# Reshaping a minibinder against adenylate kinase

The surface this binder covers has two chemical characters. One part is a largely hydrophobic stretch of helices and loops, while the adjoining part is polar and rich in arginine. Both belong to adenylate kinase from an unclassified Candidatus Micrarchaeota archaeon.

Target sequence: MGRVIVLFGAPGSGKGTQGEMLEKQFGLPRVSTGDLFRALPDEGAGKEIQELMAHGSLVPDEKVIELLKQELAKSAYENGFILDGFPRTVPQAKALDALLAELNQALEAVVYLDASEAEIKRRLGGRWTCRECNKIYNFRGKPAAECSECGGALYQREDDTPHGIEQRLRTYRQKTAPLINYYQGKGVLRKVAVPDRAQKEDVFKLVLKQLGAGTENKRK

The binder has 86 residues and four helices.

Starting sequence: QEHPDEFEELIREYKEVRKKLSEERRRELDRMFIRLFYVFYWAEELGGLTYEDVFDLFRKVLENYSRGNIKSAKRDVARIIDRVEE

Modelled complex:
Amino acid sequence: MGRVIVLFGAPGSGKGTQGEMLEKQFGLPRVSTGDLFRALPDEGAGKEIQELMAHGSLVPDEKVIELLKQELAKSAYENGFILDGFPRTVPQAKALDALLAELNQALEAVVYLDASEAEIKRRLGGRWTCRECNKIYNFRGKPAAECSECGGALYQREDDTPHGIEQRLRTYRQKTAPLINYYQGKGVLRKVAVPDRAQKEDVFKLVLKQLGAGTENKRK
Amino acid sequence: QEHPDEFEELIREYKEVRKKLSEERRRELDRMFIRLFYVFYWAEELGGLTYEDVFDLFRKVLENYSRGNIKSAKRDVARIIDRVEE
């Protein structure tokens, strides 16, 4: 049975950065829903689109679970993995529990990066994106006029403005609260209070501390 | 099924654009579209995106393919997928 860790955090909480650091520290591969979507096979895409359109339906949870199952069955994941972007609802969390049981694995921890609204506004308010190549920049002050990689214009996403951030956080917290309660009730939630202005390494030390505490409880 | 009018219009637009494309361009369009359907899966969870925002992206991709702006279409889809990871 390997180490299976789920990452939670609102946009701007540092979830992606902490996931990369965990991957490097423990040699655990990281799986995100965005990576699954980027890797969708070309074969059969036209047929799947026509089926979805004919039924007037969105992609159901079982399709995403099937993508996860296919990826996680690979030998690269037999010693555990870091999962990011799934689950996002209690029904999805229950489906993940069933999938892990099929794979003879169990969830070790759900790491929840809990950052204040002020800290998220500070982190996202400095984020700029190149219109041409999508490279992301983080400025603490006045942004550069253009992308250092391709010369394209930089812009700030509407949802990275203060108003946009307020909306994203309200939605995230409303959607996430039942999921946090679910995992807290299962004894696997590891809450990390992200300090204001903390460096990624300082946050990572807190993440490791929470994982060590959970490991002591489960691995005996 | 929750968006029958938007899906019906989208289906019509997709079919019209697709039949005018080469086989290679059809495969590229389908690749972009299937990824956007999976983004729809997360639409309410993307923090401020509505279903209408995602439908507008589908239409923008179709417009770009009909005009030959393939690089712009690929860039827009990559950008929205990056948001799924947030």

All structures and outcomes here are computed predictions, and none comes from an experiment. Each design modifies the current lead, the best sequence so far, beginning with the starting one.

## R79L/E86Q

Binder R79, in helix 4, hydrogen-bonds to target N134, Y155 and the R131 backbone. The binder's terminal E86 forms salt bridges with target R127, R157 and R168. Does R79L/E86Q bind more tightly than the current lead?

Prediction: No, binding is weaker.

L79 still touches target N134 but makes no hydrogen bonds, and Q86 loses all three salt bridges. Either loss could explain the result.

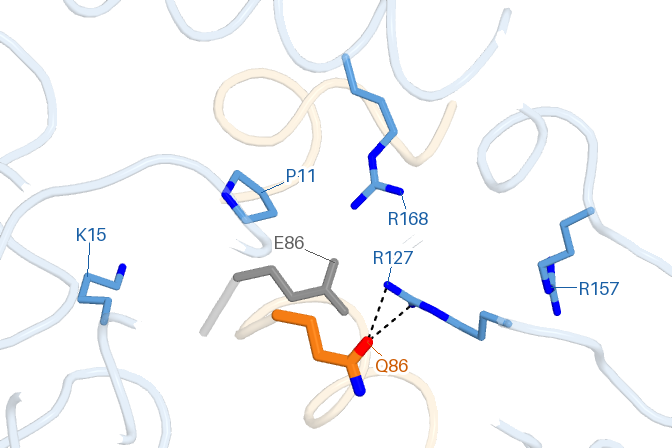
E86Q near target K15, R127, R157 and R168, with the old side chain gray, the new one orange and target residues blue. The close-ups each come from a single predicted structure, whose polar contacts are dashed; the text counts only contacts that most of the models share.

## I11Y/S66K

Binder I11, in helix 1, rests against target M53, while S66 in helix 3 has no steady target contact. Which binds more tightly, I11Y/S66K or the current lead?

Prediction: Neither; they look equivalent.

Y11 reaches target Q50 as well as M53, and K66 finds no partner. Binder Y14 and D30 lose contact with target M53 and G46 respectively, perhaps offsetting the gain. The lead stays unchanged.

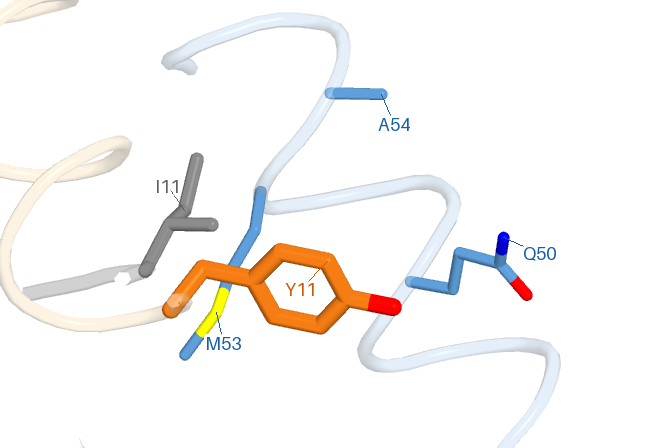
I11Y beside target Q50, M53 and A54.

## G47Q

Binder G47 lies in the loop after helix 2, with no steady target contact. Claim: G47Q is a better binder than the current lead. Agree or disagree?

Prediction: Disagree; it is about equal.

Q47 touches target R168 and hydrogen-bonds to its backbone, but binder W42 loses target F86, and binder E85 loses its backbone bond to target K15. This looks like an even trade, and the replacement is not kept.

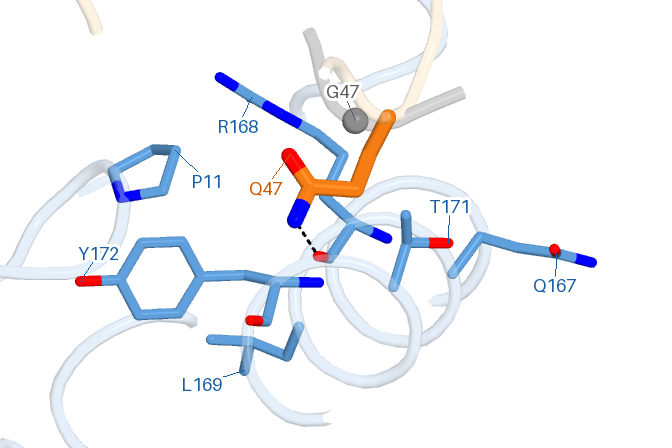
G47Q near target Q167, R168 and T171.

## F7I

Binder F7, in helix 1, lies against target G56 in a loop. What is the net effect of F7I on binding?

Prediction: No net effect.

I7 only grazes target G56 and S57, suggesting that the ring's contact contributes little. The lead retains phenylalanine.

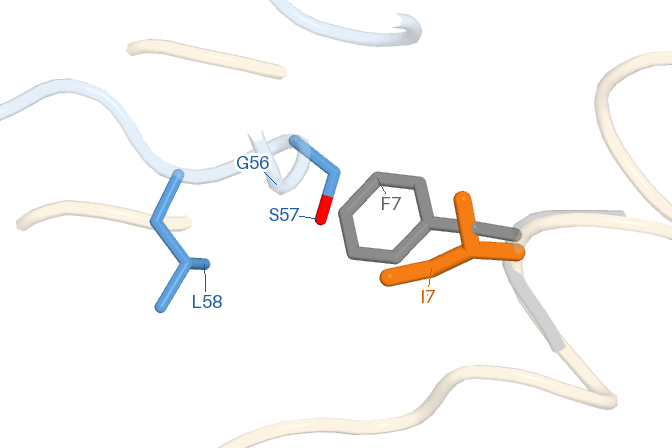
F7I beside target G56, S57 and L58.

## Y41Q

Binder Y41, in helix 2, contacts target V59, P60, D61 and V64, and hydrogen-bonds to D61 and Q92. Would Y41Q outcompete the current lead?

Prediction: Yes, plausibly it would.

Q41 touches less of the target, but keeps the D61 hydrogen bond and adds one to the V59 backbone. A flexible amide may suit these polar groups better than a bulky ring does. Y41Q becomes the current lead.

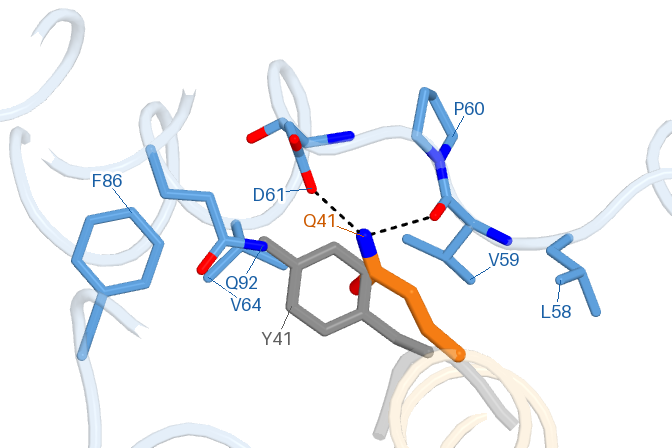
Y41Q among target V59, P60, D61, V64 and Q92.

## I81A

Binder I81, in helix 4, sits against target G34 and R38. What is the verdict on I81A: tighter, looser or the same?

Prediction: Much looser.

The binder can no longer be placed reliably, so its new contacts are unknown. Target G34 has no side chain, and isoleucine probably fills space over it that alanine cannot.

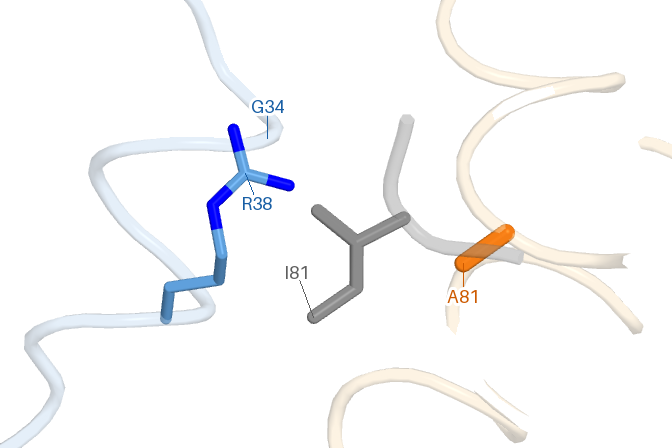
I81A beside target G34 and R38.

## R83A

Binder R83, in helix 4, forms a salt bridge with target D159 and lies against the similarly charged target R157. Does R83A bind more tightly than the current lead?

Prediction: No, binding is far weaker.

No dependable arrangement of the complex emerges. The salt bridge and arginine's long packing surface seem to outweigh any repulsion from target R157.

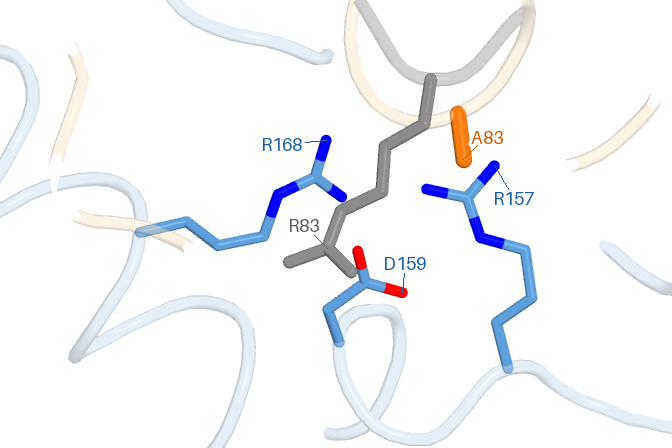
R83A laid onto the earlier design's pose, near target R157, D159 and R168.

## Y38L/D56R

Binder Y38, in helix 2, nestles among target F37, L40, V59, K63, V64 and L67. Binder D56, in helix 3, has no steady target contact. Which binds more tightly, Y38L/D56R or the current lead?

Prediction: The current lead, by a wide margin.

The variant's position on the target is uncertain. Leucine may underfill the pocket, but the charge reversal could also disturb the binder, and this pair cannot separate the two.

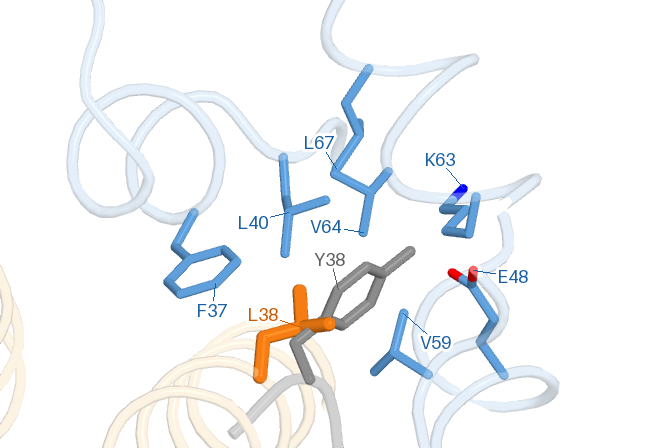
Y38L among target F37, L40, V59, V64 and L67.

## L46N/R79D

Binder L46 ends helix 2 without a steady target contact, while R79 hydrogen-bonds to target R131, N134 and Y155. Claim: L46N/R79D improves on the current lead. Agree or disagree?

Prediction: Disagree; it binds far worse.

N46 meets target R88, and D79 touches target I136 and pairs with R157. However, R79's hydrogen bonds vanish, and binder R75 loses its hold on target R131 and E132. The new salt bridge probably cannot replace that network, though L46N may share the blame.

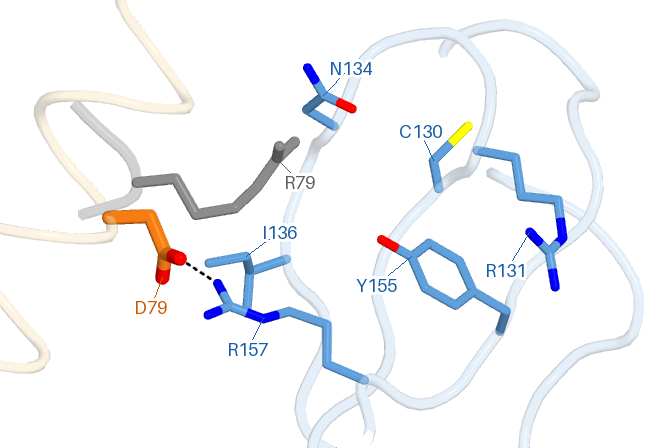
R79D near target R131, N134, I136, Y155 and R157.

## E45M/E86K

Binder E45, in helix 2, leans on target R88, and binder E86 pairs with target R127, R157 and R168. What is the net effect of E45M/E86K?

Prediction: A net loss in binding.

M45 only brushes target T171 and K175, while K86 loses the salt bridges. Placing a positive charge among arginines is a plausible cause, although neither replacement is isolated here.

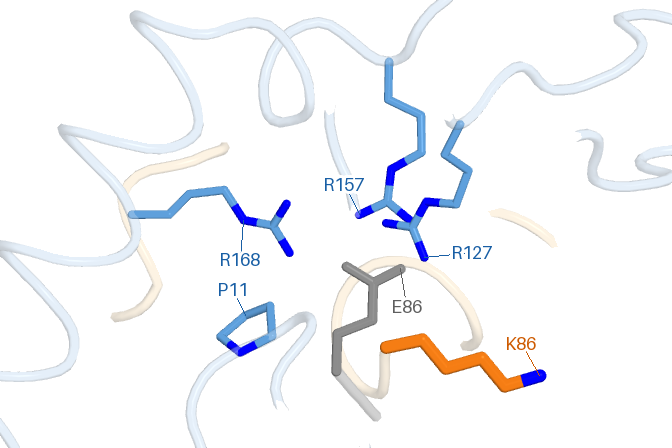
E86K near target P11, R127, R157 and R168.

## F7H/V84W

Binder F7 now touches target M53 and G56. Binder V84, in helix 4, hydrogen-bonds through its backbone to target R88. Would F7H/V84W outcompete the current lead?

Prediction: No, plausibly it would lose.

H7 keeps only target G56. W84 retains the backbone bond and adds packing against target T33, G34, F37, G85 and R88, so the contacts do not readily explain the loss. Crowding by tryptophan or the polarity of histidine might contribute.

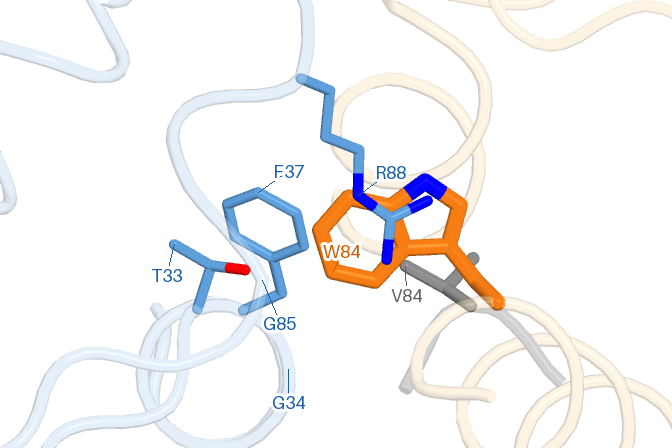
V84W among target T33, G34, F37, G85 and R88.

## F37M/E85D

Binder F37, in helix 2, contacts target I49, L52 and M53. Binder E85, in helix 4, touches target G34, hydrogen-bonds to S32 and pairs with R38, close to the negatively charged D35. Is binding tighter, looser or the same with F37M/E85D?

Prediction: Tighter.

M37 keeps target L52 and M53. D85 preserves the polar contacts and adds a hydrogen bond to the target G34 backbone. The shorter acid may fit more neatly, or flexible methionine may settle better. Both replacements join the current lead, with their separate contributions unknown.

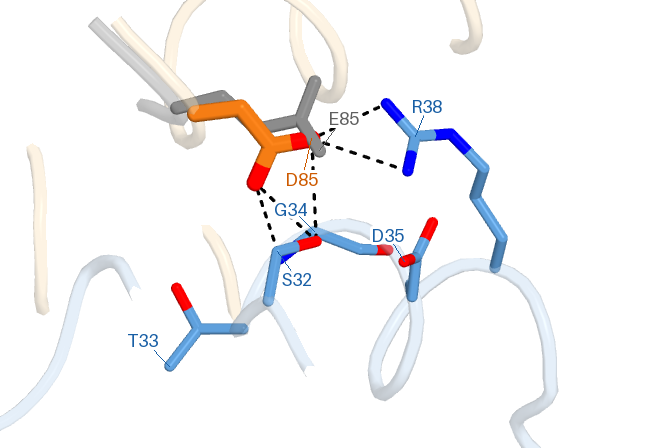
E85D beside target S32, G34, D35 and R38.

## Y38L

In the current lead, binder Y38 occupies its largely hydrophobic pocket and also hydrogen-bonds to target E48. Does Y38L alone make binding tighter?

Prediction: No, binding is weaker.

L38 keeps target F37, V59 and K63 but loses L40, V64, L67 and the E48 bond. Being hydrophobic is apparently not enough, and the pocket seems to need the ring's reach.

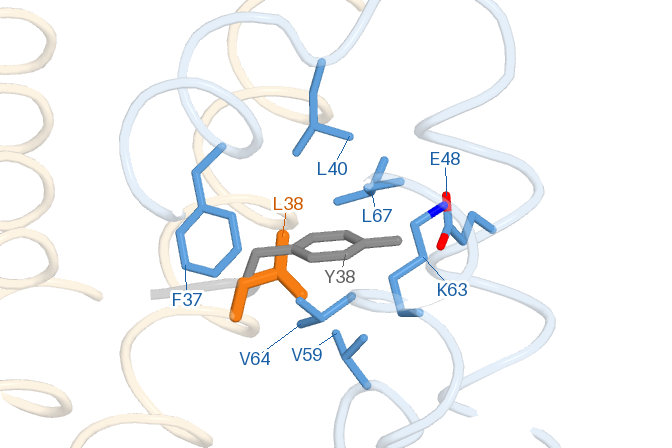
Y38L with target F37, L40, E48, V59, K63, V64 and L67.

## F33R

Binder F33, in helix 2, covers target I49 and M53. Which binds more tightly, F33R or the current lead?

Prediction: The current lead, by far.

The variant has no trustworthy bound structure. Arginine probably pays a heavy price for bringing its charge out of water and against two nonpolar side chains.

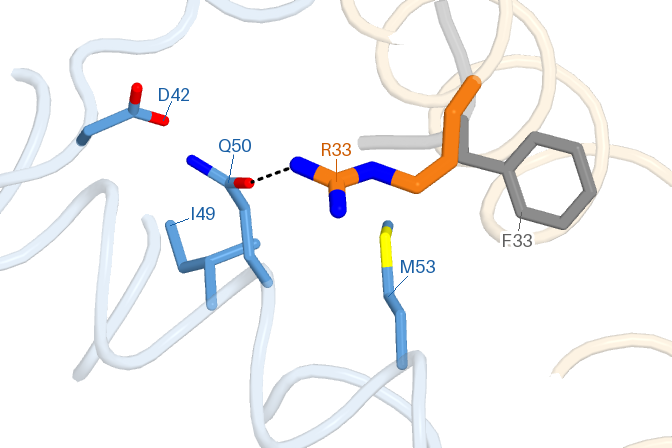
F33R near target D42, I49, Q50 and M53.

## I34A/G47Q

Binder I34, in helix 2, fits among target L40, A45, E48 and I49, while binder G47 now just skims target R168. Claim: I34A/G47Q beats the current lead. Agree or disagree?

Prediction: Disagree; it binds worse.

A34 retains only target I49, and Q47 rests on target R168. Since G47Q alone is neutral in the starting sequence, the space left by alanine is the likelier cause.

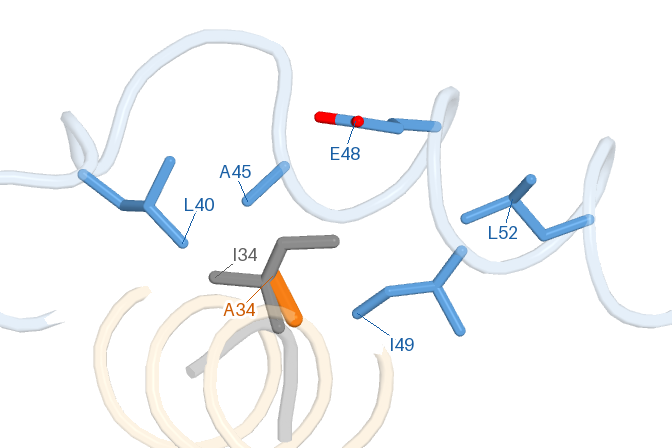
I34A among target L40, A45, E48 and I49.

## E45M

In the current lead, binder E45 both touches target R88 and forms a salt bridge with it. What is the net effect of E45M alone?

Prediction: A net gain in binding.

M45 lies against target R88 and T89. Binder V84 also gains contact with target G34, and binder D85 a backbone hydrogen bond to target K15. Together these may outweigh the lost salt bridge. E45M is kept, and its result points to E86K as the likely liability in the earlier pair, although the lead has changed in between.

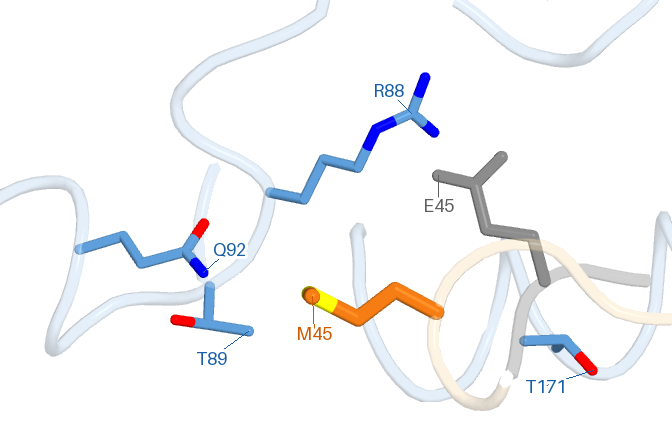
E45M near target R88, T89, Q92 and T171.

## F37M/Y41Q/E45M/E85D together

The best design carries these four replacements. It is predicted to bind far better than the starting sequence, and its interface is modelled with confidence.

Final sequence: QEHPDEFEELIREYKEVRKKLSEERRRELDRMFIRLMYVFQWAEMLGGLTYEDVFDLFRKVLENYSRGNIKSAKRDVARIIDRVDE

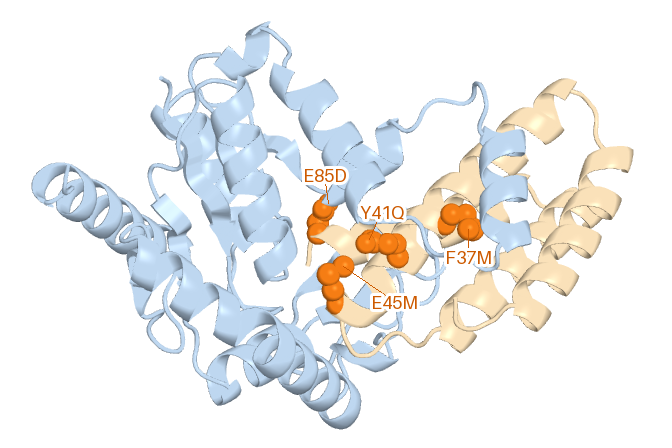
The final complex, with the target pale blue, the binder pale orange and side chains that differ from the start as orange spheres.

## What this target wants

On the hydrophobic side, the predictions favor substantial side chains along binder helix 2: F33 over target I49 and M53, I34 beside target L40, and the Y38 ring in its pocket. Further along, they favor glutamine at binder position 41, bonding to target D61, and methionine at 45, against target R88 and T89.

On the polar side, they favor keeping binder I81 for packing, R83 opposite target D159 and, on the evidence of paired replacements, R79 for hydrogen bonds and an acidic E86 among the target's arginines. Binder M37 and D85 are supported as a pair.

The predictions argue against shrinking the packing residues at binder positions 34, 38 and 81, putting arginine at 33, or removing or reversing the charges at 79, 83 and 86. Extra contacts alone bring no assured gain, especially when established ones are lost in exchange.